Q: The target is ribosomal processing cysteine protease Prp, from a Bacillota bacterium, and the binder is a nanobody. Each chain is numbered sequentially from its first residue.
Target sequence: MVRVEVYTDAAGKICGFAAEGHSGFAPHGQDIVCAAVSVLLQTAVLGLEEVARIVPQTNIADGYLECHIAPEQAHQPKAEAVLQTMLVGLKAVETEYSDYVKVRVSRI
Starting binder sequence, the first parent: QVQLVESGGGLVQAGGSLRLSCAASGSFFRLMDLGWYRQAPGKQREVVATSTNGGTINYADSVKGRFTISRDNDKNTVDLQMNNLKPEDTADYYCRALRYPDPGSSEEYWGQGTQVTVSS

In silico complex, binder last:
């Protein structure tokens, strides 16, 4: 199972996210569930930097991805659009593949 | 697929400088761990400098203070500025990238190498 945590502040603005694990849907290289989650997360990192002009703090390694932005950055409209779009996509994938993906939204 | 192309190698006198550049193909360069490695004749390939996707930089002890790694995410390049070169820096220099296409996997890519020769 892939577990995605999305972190929000008190106003509901996304300020970070983390993912770990394996979907177990198919072998590596053929796992469309892992690919879908990965593209959503990695595109959000790219969108923060290239669209919102925010350099996020990242830690991306084998089996782990983490991304954070400062609270003031989370309130910028372009950052909000990028990150909320990511969450919309993650929830859609979770709905389609609920045995393989879990998305949790956590305040703080 | 990521392709890595090195340039900037050549012959230089001891005490001189060279700048190596590695150009990467692909859209996910920002997310890669990058590094420069070298292999002298008859020796194993060794790490020279690394730059993680999170911005952590590390150098081999033998090059600290002389070499500087830098990345340009807009141009998809990782460079190695080599100053105060010594004959023992003579080697083939290789660019390496690690890509993490999904949680639980990693992909390693190497360039073709560029030769650096430091003469006394």
């Amino acid at each position: 199972m892939v577990r995605v945590e999305v972190y929000t502040d008190a106003a509901g603005k996304i300020c970070g996210f983390a993912a770990e694990g394996h979907s177990g849907f198919a072998p590596h290289g053929q796992d469309i569930v892992c690919a879908a989650v990965s593209v959503l997360l990695q595109t959000a990192v790219l969108g923060l930097e290239e669209v919102a002009r925010i350099v996020p703090q990242t830690n991306i390694a084998d089996g782990y991805l983490e991304c954070h932005i400062a609270p003031e950055q989370a309130h910028q409209p372009k950052a909000e659009a990028v990150l909320q779009t990511m969450l919309v996509g993650l929830k859609a994938v979770e709905t389609e593949y609920s045995d393989y993906v879990k998305v949790r939204v956590s305040r703080i | 697929q990521v392709q890595l192309v090195e340039s900037g190698g050549g012959l230089v006198q001891a005490g001189g400088s060279l700048r190596l550049s590695c150009a990467a193909s692909g859209s996910f360069f920002r997310l890669m761990d990058l590094g420069w490695y070298r292999q002298a004749p008859g020796k194993q390939r060794e790490v020279v400098a690394t730059s993680t996707n999170g911005g952590t930089i590390n150098y081999a002890d033998s090059v600290k203070g002389r070499f500087t790694i830098s990345r340009d995410n807009d141009k998809n390049t990782v460079d190695l500025q080599m100053n105060n070169l010594k004959p023992e820096d003579t080697a083939d220099y290789y660019c390496r990238a690690l890509r993490y296409p999904d949680p639980g996997s990693s992909e390693e890519y190497w360039g073709q190498g560029t030769q650096v020769t430091v003469s006394s």

A: Every structure and every outcome described here is a computational prediction; none of the binding effects has been measured in an experiment.

Q: The first candidate carries p.Phe28Ile, in CDR1 of the binder. How does it compare with the parent?

A: It is strongly disfavored by the calculation, so the starting design remains the parent. There, the binder's Phe28 lies against Leu46 of the target. With Ile28, the model no longer settles on a reliable placement. Isoleucine is greasy too, but it has no aromatic ring, and that loss may be what matters beside Leu46.

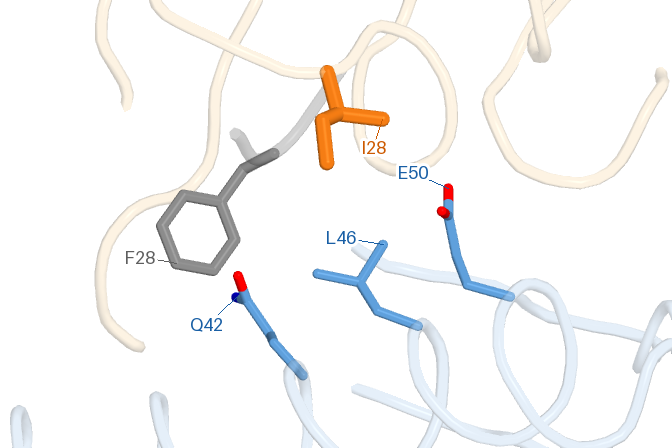
Close-up of p.Phe28Ile near the target's Gln42, Leu46 and Glu50, with the old side chain in gray, the new one in orange and the target's residues in blue. In every panel, a dashed line is a polar contact in that particular model; some don't hold up in repeat predictions, and the text doesn't count them.

Q: Next is p.Arg30Phe, also in CDR1.

A: Predicted affinity falls sharply, and the parent is unchanged. The binder's Arg30 has several roles: it forms a salt bridge with the target's Glu49, its side chain hydrogen-bonds to Thr58 and to the backbone of Pro56, and it also rests on Leu46. Phe30 could still offer bulk to Leu46, but it has no charge to pair with Glu49 and cannot replace the side-chain hydrogen bonds. That probably explains why no trustworthy pose emerges.

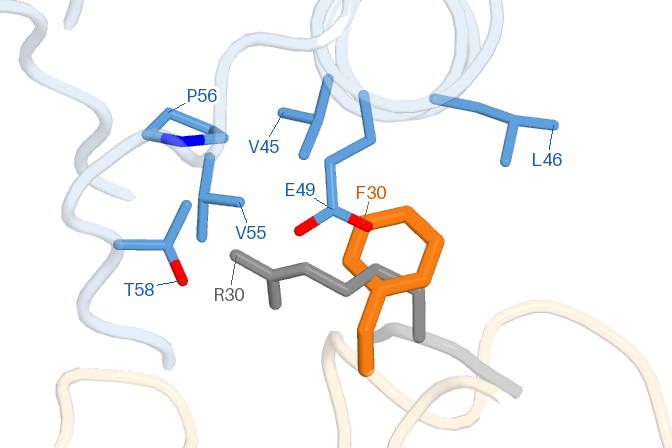
Close-up of p.Arg30Phe near the target's Leu46, Glu49, Pro56 and Thr58.

Q: In CDR2, the candidate has p.Asn53Thr. What does the calculation say?

A: This one comes out far behind in the prediction, and the parent stays. The binder's Asn53 hydrogen-bonds to the target's Thr58 through both its backbone and its side chain. The side chain also bonds to the backbone of Ile60 and makes contact with that residue. Threonine is polar but lacks the amide group, so it probably cannot reproduce this set of bonds. The model gives no dependable arrangement for it.

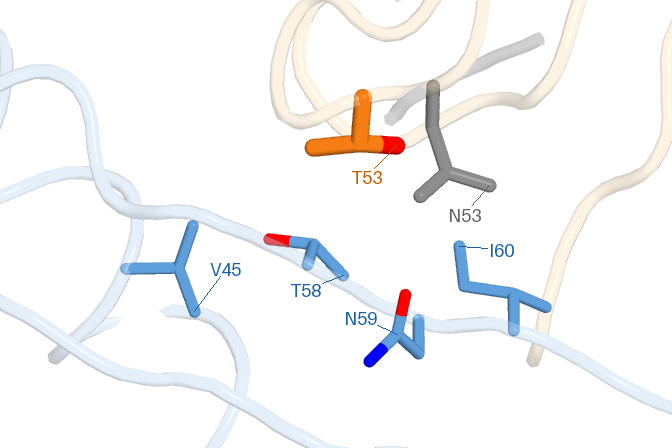
Close-up of p.Asn53Thr near the target's Thr58, Asn59 and Ile60.

Q: The next change is p.Ser105Ile, in CDR3.

A: It is favored by the calculation, and this candidate becomes the parent. Ser105 had a backbone hydrogen bond to the target's Asp62. Ile105 loses that bond and makes only marginal contact with Gly29 and Asp62. The gains appear at its neighbors: the binder's Asp102 now hydrogen-bonds to Ser38, and the backbone of Pro103 bonds to His28. The benefit may therefore come from how the loop resettles more than from the new side chain's own contacts.

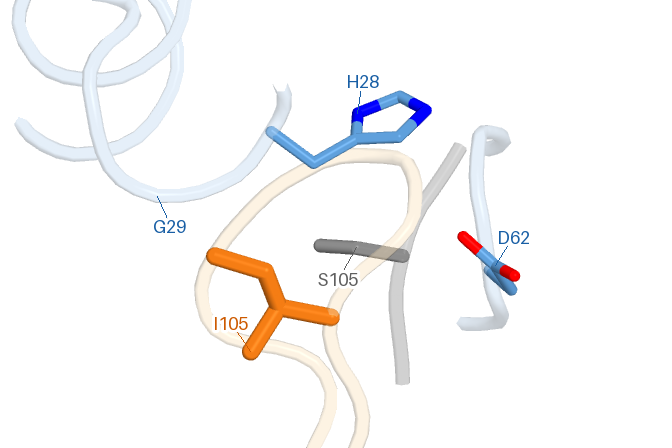
Close-up of p.Ser105Ile near the target's His28, Gly29 and Asp62.

Q: With Ile105 in place, the candidate adds p.Gly104Ala, one position earlier in CDR3.

A: The change is predicted to be badly damaging, and the Ile105 design remains the parent. In that design, the backbone of Gly104 hydrogen-bonds to the target's Asp62. Alanine adds only a methyl group, yet the model loses its confident pose. One inference is that there is little room for any side chain here.

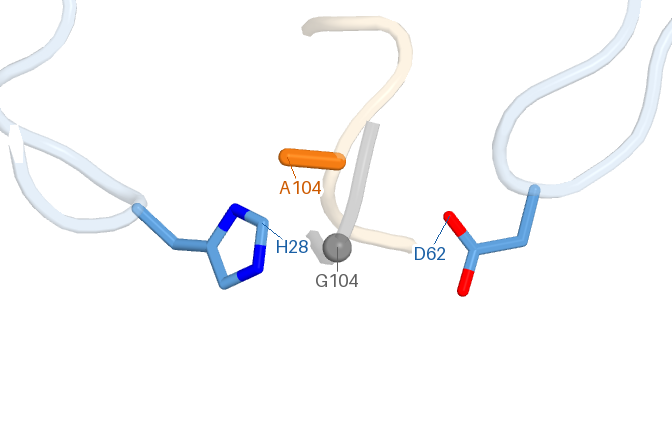
Close-up of p.Gly104Ala near the target's His28 and Asp62.

Q: The following candidate has p.Asp102Ser, again in CDR3.

A: Predicted affinity rises, and the candidate becomes the new parent, now carrying Ser102 and Ile105. The binder's Asp102 gives up its hydrogen bond to the target's Ser38. Its replacement, Ser102, has only light contact with Cys34, Ala35, Ser38 and Asp62. Meanwhile Ile105 now sits firmly against His28. A smaller, uncharged residue may suit this spot better, close as it is to the target's own acidic Asp62.

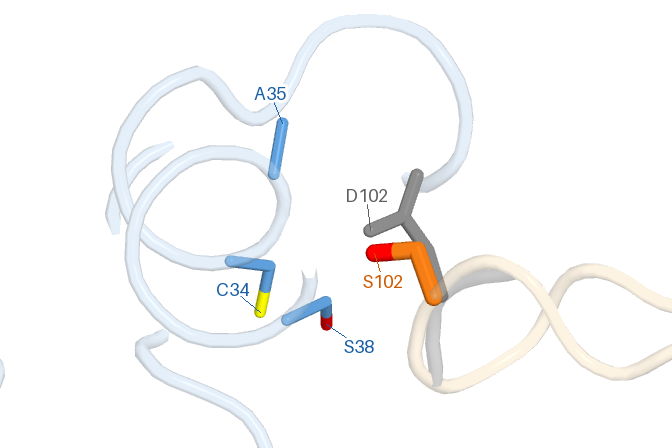
Close-up of p.Asp102Ser near the target's Cys34, Ala35 and Ser38.

Q: Two changes come together next: p.Asn53Ser/p.Arg99Leu, in CDR2 and CDR3.

A: The pair is strongly disfavored by the calculation, and the parent holds. Ser53 keeps only slight contact with the target's Thr58 and Ile60, and all of Asn53's hydrogen bonds are gone. Arg99 had only a light touch on Gln42, and Leu99 has no lasting contact. The backbone of Pro101 gains a bond to Gln42, which does not make up the difference. The lost bonds at position 53 are the likelier cause, since p.Asn53Thr also fares badly on its own, but this candidate cannot separate the two changes.

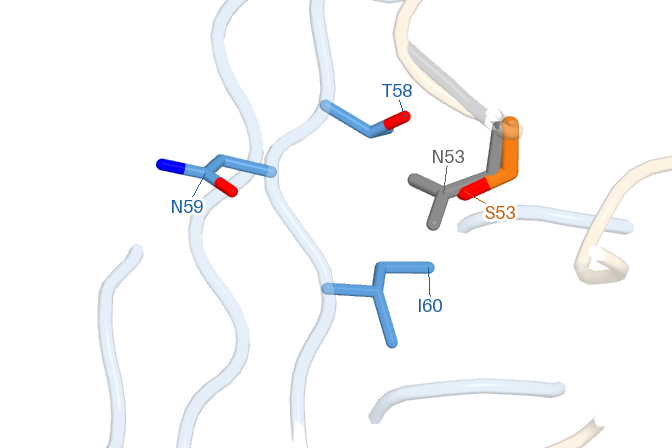
Close-up of p.Asn53Ser near the target's Thr58, Asn59 and Ile60.

Q: What about p.Tyr100Leu, in CDR3?

A: It lands far behind the parent in the prediction, and the parent is kept. The binder's Tyr100 lies against the target's Ala61 and Asp62, while its backbone hydrogen-bonds to Gln42. Leucine is smaller and has neither ring nor hydroxyl, so it probably covers this surface less well. The model offers no convincing pose with it.

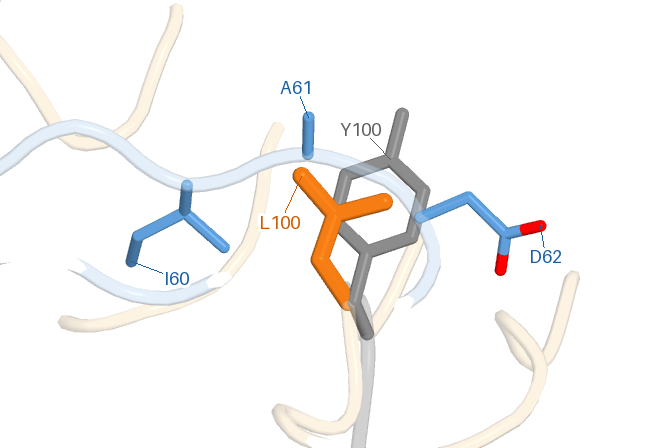
Close-up of p.Tyr100Leu near the target's Ile60, Ala61 and Asp62.

Q: The next candidate combines p.Pro101Asp/p.Ser102Ala, neighbors in CDR3.

A: Predicted affinity drops steeply, so the parent does not change. Both original residues have only light contacts: Pro101 with the target's Ser38 and Gln42, Ser102 with Cys34, Ala35, Ser38 and Asp62. Neither replacement is placed with confidence. Asp101 brings a negative charge into a loop that already lies near Asp62, which could be unfavorable, but nothing here shows which change does the harm.

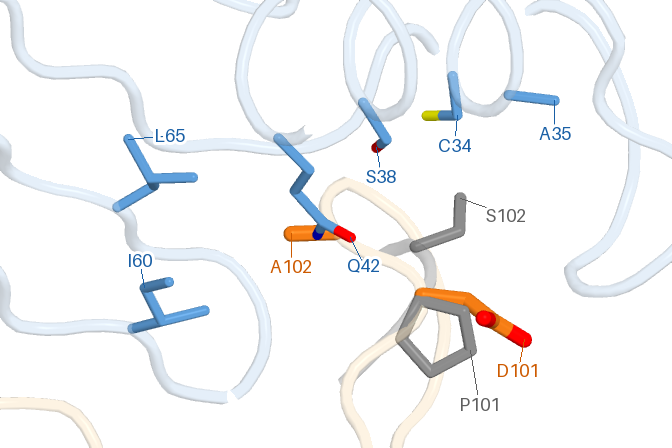
Close-up of p.Pro101Asp/p.Ser102Ala near the target's Cys34, Ala35, Ser38 and Gln42.

Q: Back in CDR1, the candidate has p.Ser27Thr/p.Asp33Asn.

A: The pair is disfavored by the calculation, though less severely, and the parent stays. Ser27 brushes the target's Leu46, and Thr27 loses even that. Position 33 touches Ile60 lightly both before and after. Such small differences do not really explain the result, and the two changes cannot be judged separately.

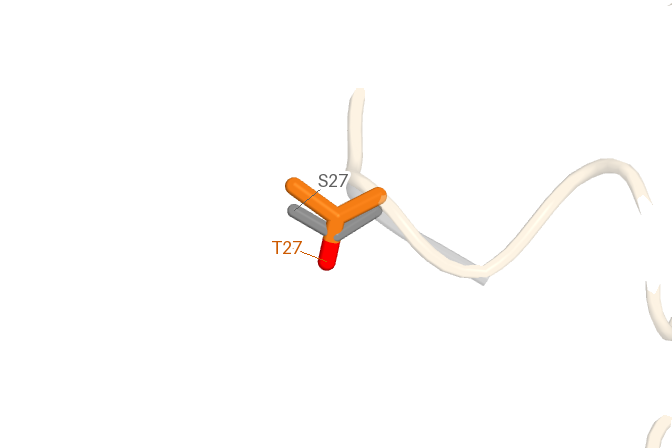
Close-up of p.Ser27Thr, where no target residue is close enough to be drawn.

Q: Now p.Pro101Leu on its own, in CDR3.

A: It comes out behind in the prediction, and the parent is retained. Oddly, the contacts look richer. The backbone of Leu101 hydrogen-bonds to the target's Gln42, Arg99 bonds to the same residue, and Tyr100 now reaches Ile60. The contacts therefore leave the drop unexplained. Proline is the more rigid residue, so a less ordered loop is possible, but that is only a guess.

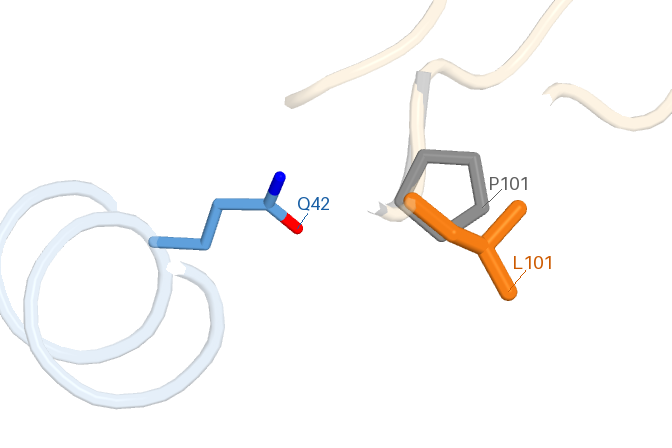
Close-up of p.Pro101Leu near the target's Gln42.

Q: Another CDR3 pair follows: p.Arg99Gln/p.Tyr100Arg.

A: This candidate is predicted to be far weaker than the parent, which remains in place. Arg100 keeps the contacts listed for Tyr100: the backbone bond to the target's Gln42 and the packing on Ala61 and Asp62. Gln99 loses a slight touch on Gln42, and the binder's Pro103 no longer rests on Gly63. Those losses seem small for so large a fall. Losing the aromatic ring at position 100 may contribute, but the pair does not isolate it.

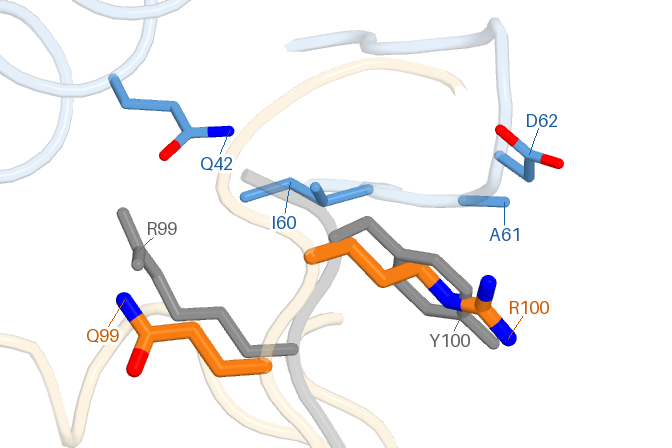
Close-up of p.Arg99Gln/p.Tyr100Arg near the target's Gln42, Ile60, Ala61 and Asp62.

Q: Position 28 in CDR1 returns, this time as p.Phe28Pro.

A: Predicted affinity falls, and the parent stands. Pro28 still touches the target's Leu46, but its neighbors shift: Arg30 no longer packs on Glu49, and Leu31 loses Ile60. Tyr100 gains contact with Ile60. Proline is smaller than phenylalanine and not aromatic, so it may support this part of CDR1 less well.

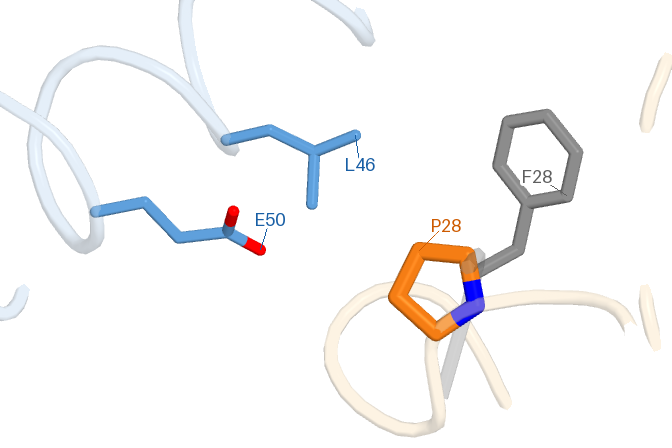
Close-up of p.Phe28Pro near the target's Leu46 and Glu50.

Q: And p.Pro103Leu, in CDR3?

A: The calculation disfavors it, and the parent is unchanged. Pro103 has a backbone hydrogen bond to the target's His28 and packs on Cys34 and Gly63. Leu103 keeps Gly63 but turns to Val2 and Tyr64, with its backbone now bonded to Ser38. The backbone bond to Asp62 passes from Gly104 to Ile105, and Tyr100 gains Ile60. The loop seems to trade one set of contacts for another, and the bulkier leucine may be what displaces it.

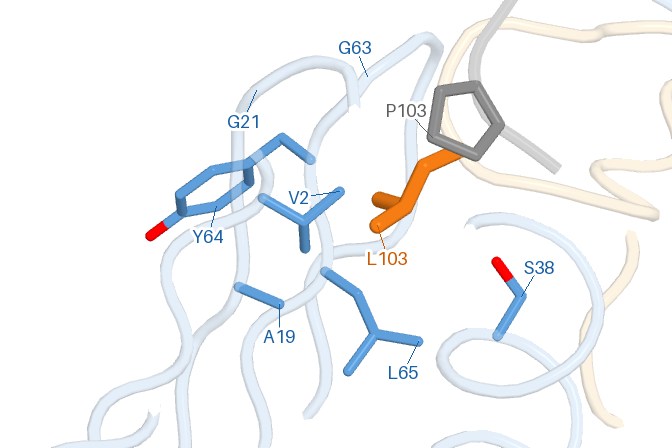
Close-up of p.Pro103Leu near the target's Val2, Ser38, Gly63 and Tyr64.

Q: The next candidate has p.Tyr100Asp.

A: It is predicted to be highly damaging, and the parent remains. Aspartate replaces a large aromatic side chain with a small, negatively charged one, beside the target's Ala61 and the likewise negative Asp62. Lost bulk and charge repulsion are both plausible reasons why no reliable pose is found.

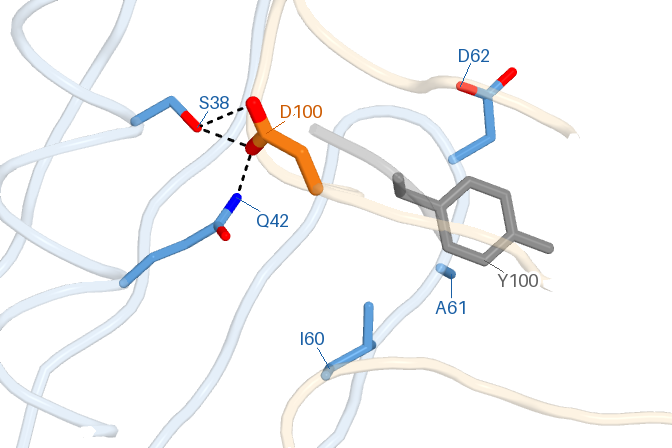
Close-up of p.Tyr100Asp near the target's Gln42, Ile60, Ala61 and Asp62.

Q: In CDR2, the candidate now has p.Asn53Leu.

A: Predicted affinity again falls a long way, and the parent is kept. Leucine might still lie against the target's Ile60, but its side chain cannot hydrogen-bond to Thr58 or to the backbone of Ile60 as Asn53 does. That missing polarity is the likely problem, and the model has no confidence in the placement.

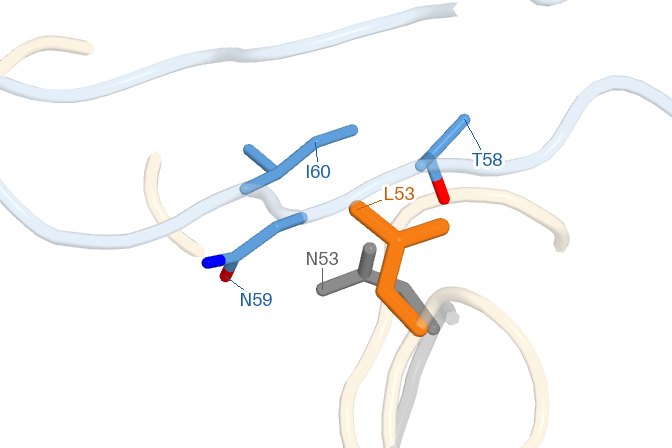
Close-up of p.Asn53Leu near the target's Thr58, Asn59 and Ile60.

Q: Next, two CDR1 changes together: p.Phe28Trp/p.Leu31Thr.

A: The pair comes out ahead in the prediction and becomes the parent. Trp28 keeps the target's Leu46 and adds Gln42, as a larger aromatic side chain plausibly can. Thr31 gives up Gln42, Val45 and Leu46, keeping only Ile60, which Tyr100 now contacts as well. Trp28 may be taking over some of the surface that Leu31 covered, but the two changes are not tested apart.

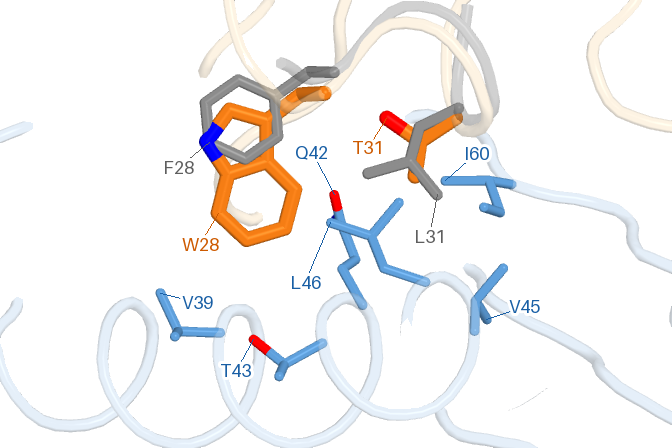
Close-up of p.Phe28Trp/p.Leu31Thr near the target's Gln42, Val45, Leu46 and Ile60.

Q: Which design is best overall, and how does it differ from the start?

A: That last candidate is. It carries p.Phe28Trp, p.Leu31Thr, p.Asp102Ser and p.Ser105Ile, and its predicted affinity is far above that of the starting design. Its modelled interface is confident, and also includes two framework contacts: Asn73 hydrogen-bonds to the target's Glu49, and Asp74 forms a salt bridge with Arg53.
Final binder sequence: QVQLVESGGGLVQAGGSLRLSCAASGSWFRTMDLGWYRQAPGKQREVVATSTNGGTINYADSVKGRFTISRDNDKNTVDLQMNNLKPEDTADYYCRALRYPSPGISEEYWGQGTQVTVSS

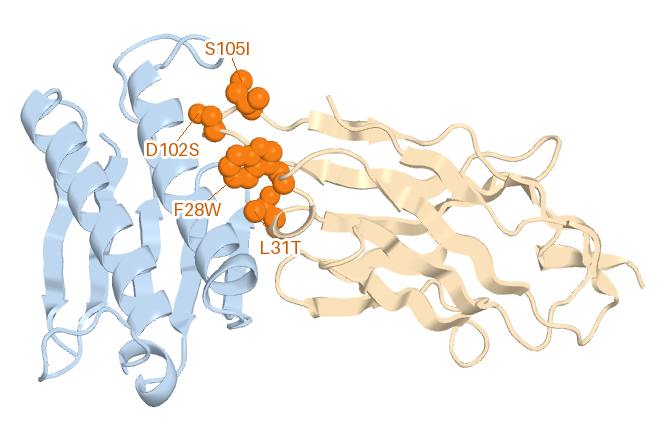
The whole final complex, with the target in pale blue, the binder in pale orange and the side chains that differ from the start as orange spheres.

Q: What, then, does this target want from a binder?

A: The predictions favor a polar anchor at each of two positions. Asn53 should stay: threonine and leucine fail there alone, and serine fails alongside a second change. Arg30 supplies positive charge for the target's Glu49 and hydrogen bonds near Pro56 and Thr58, though phenylalanine is the only alternative tried.

Around the target's Leu46, position 28 appears to want a large aromatic side chain. Isoleucine and proline both lose ground, while tryptophan gains only in company with Thr31, so its own share is unknown. Position 100 favors tyrosine: leucine and aspartate do badly alone, as does arginine paired with a change at 99.

In the rest of CDR3, the predictions favor keeping Pro101, Pro103 and Gly104, serine over aspartate at 102, and isoleucine over serine at 105. Alanine at 102 remains unresolved, because it was tried only with Asp101.

What to avoid is losing the hydrogen bonds of Asn53 or the charge of Arg30, putting a negative charge at position 100, and adding even a small side chain at 104. Nor should contacts simply be counted: p.Pro101Leu gains several and still falls behind.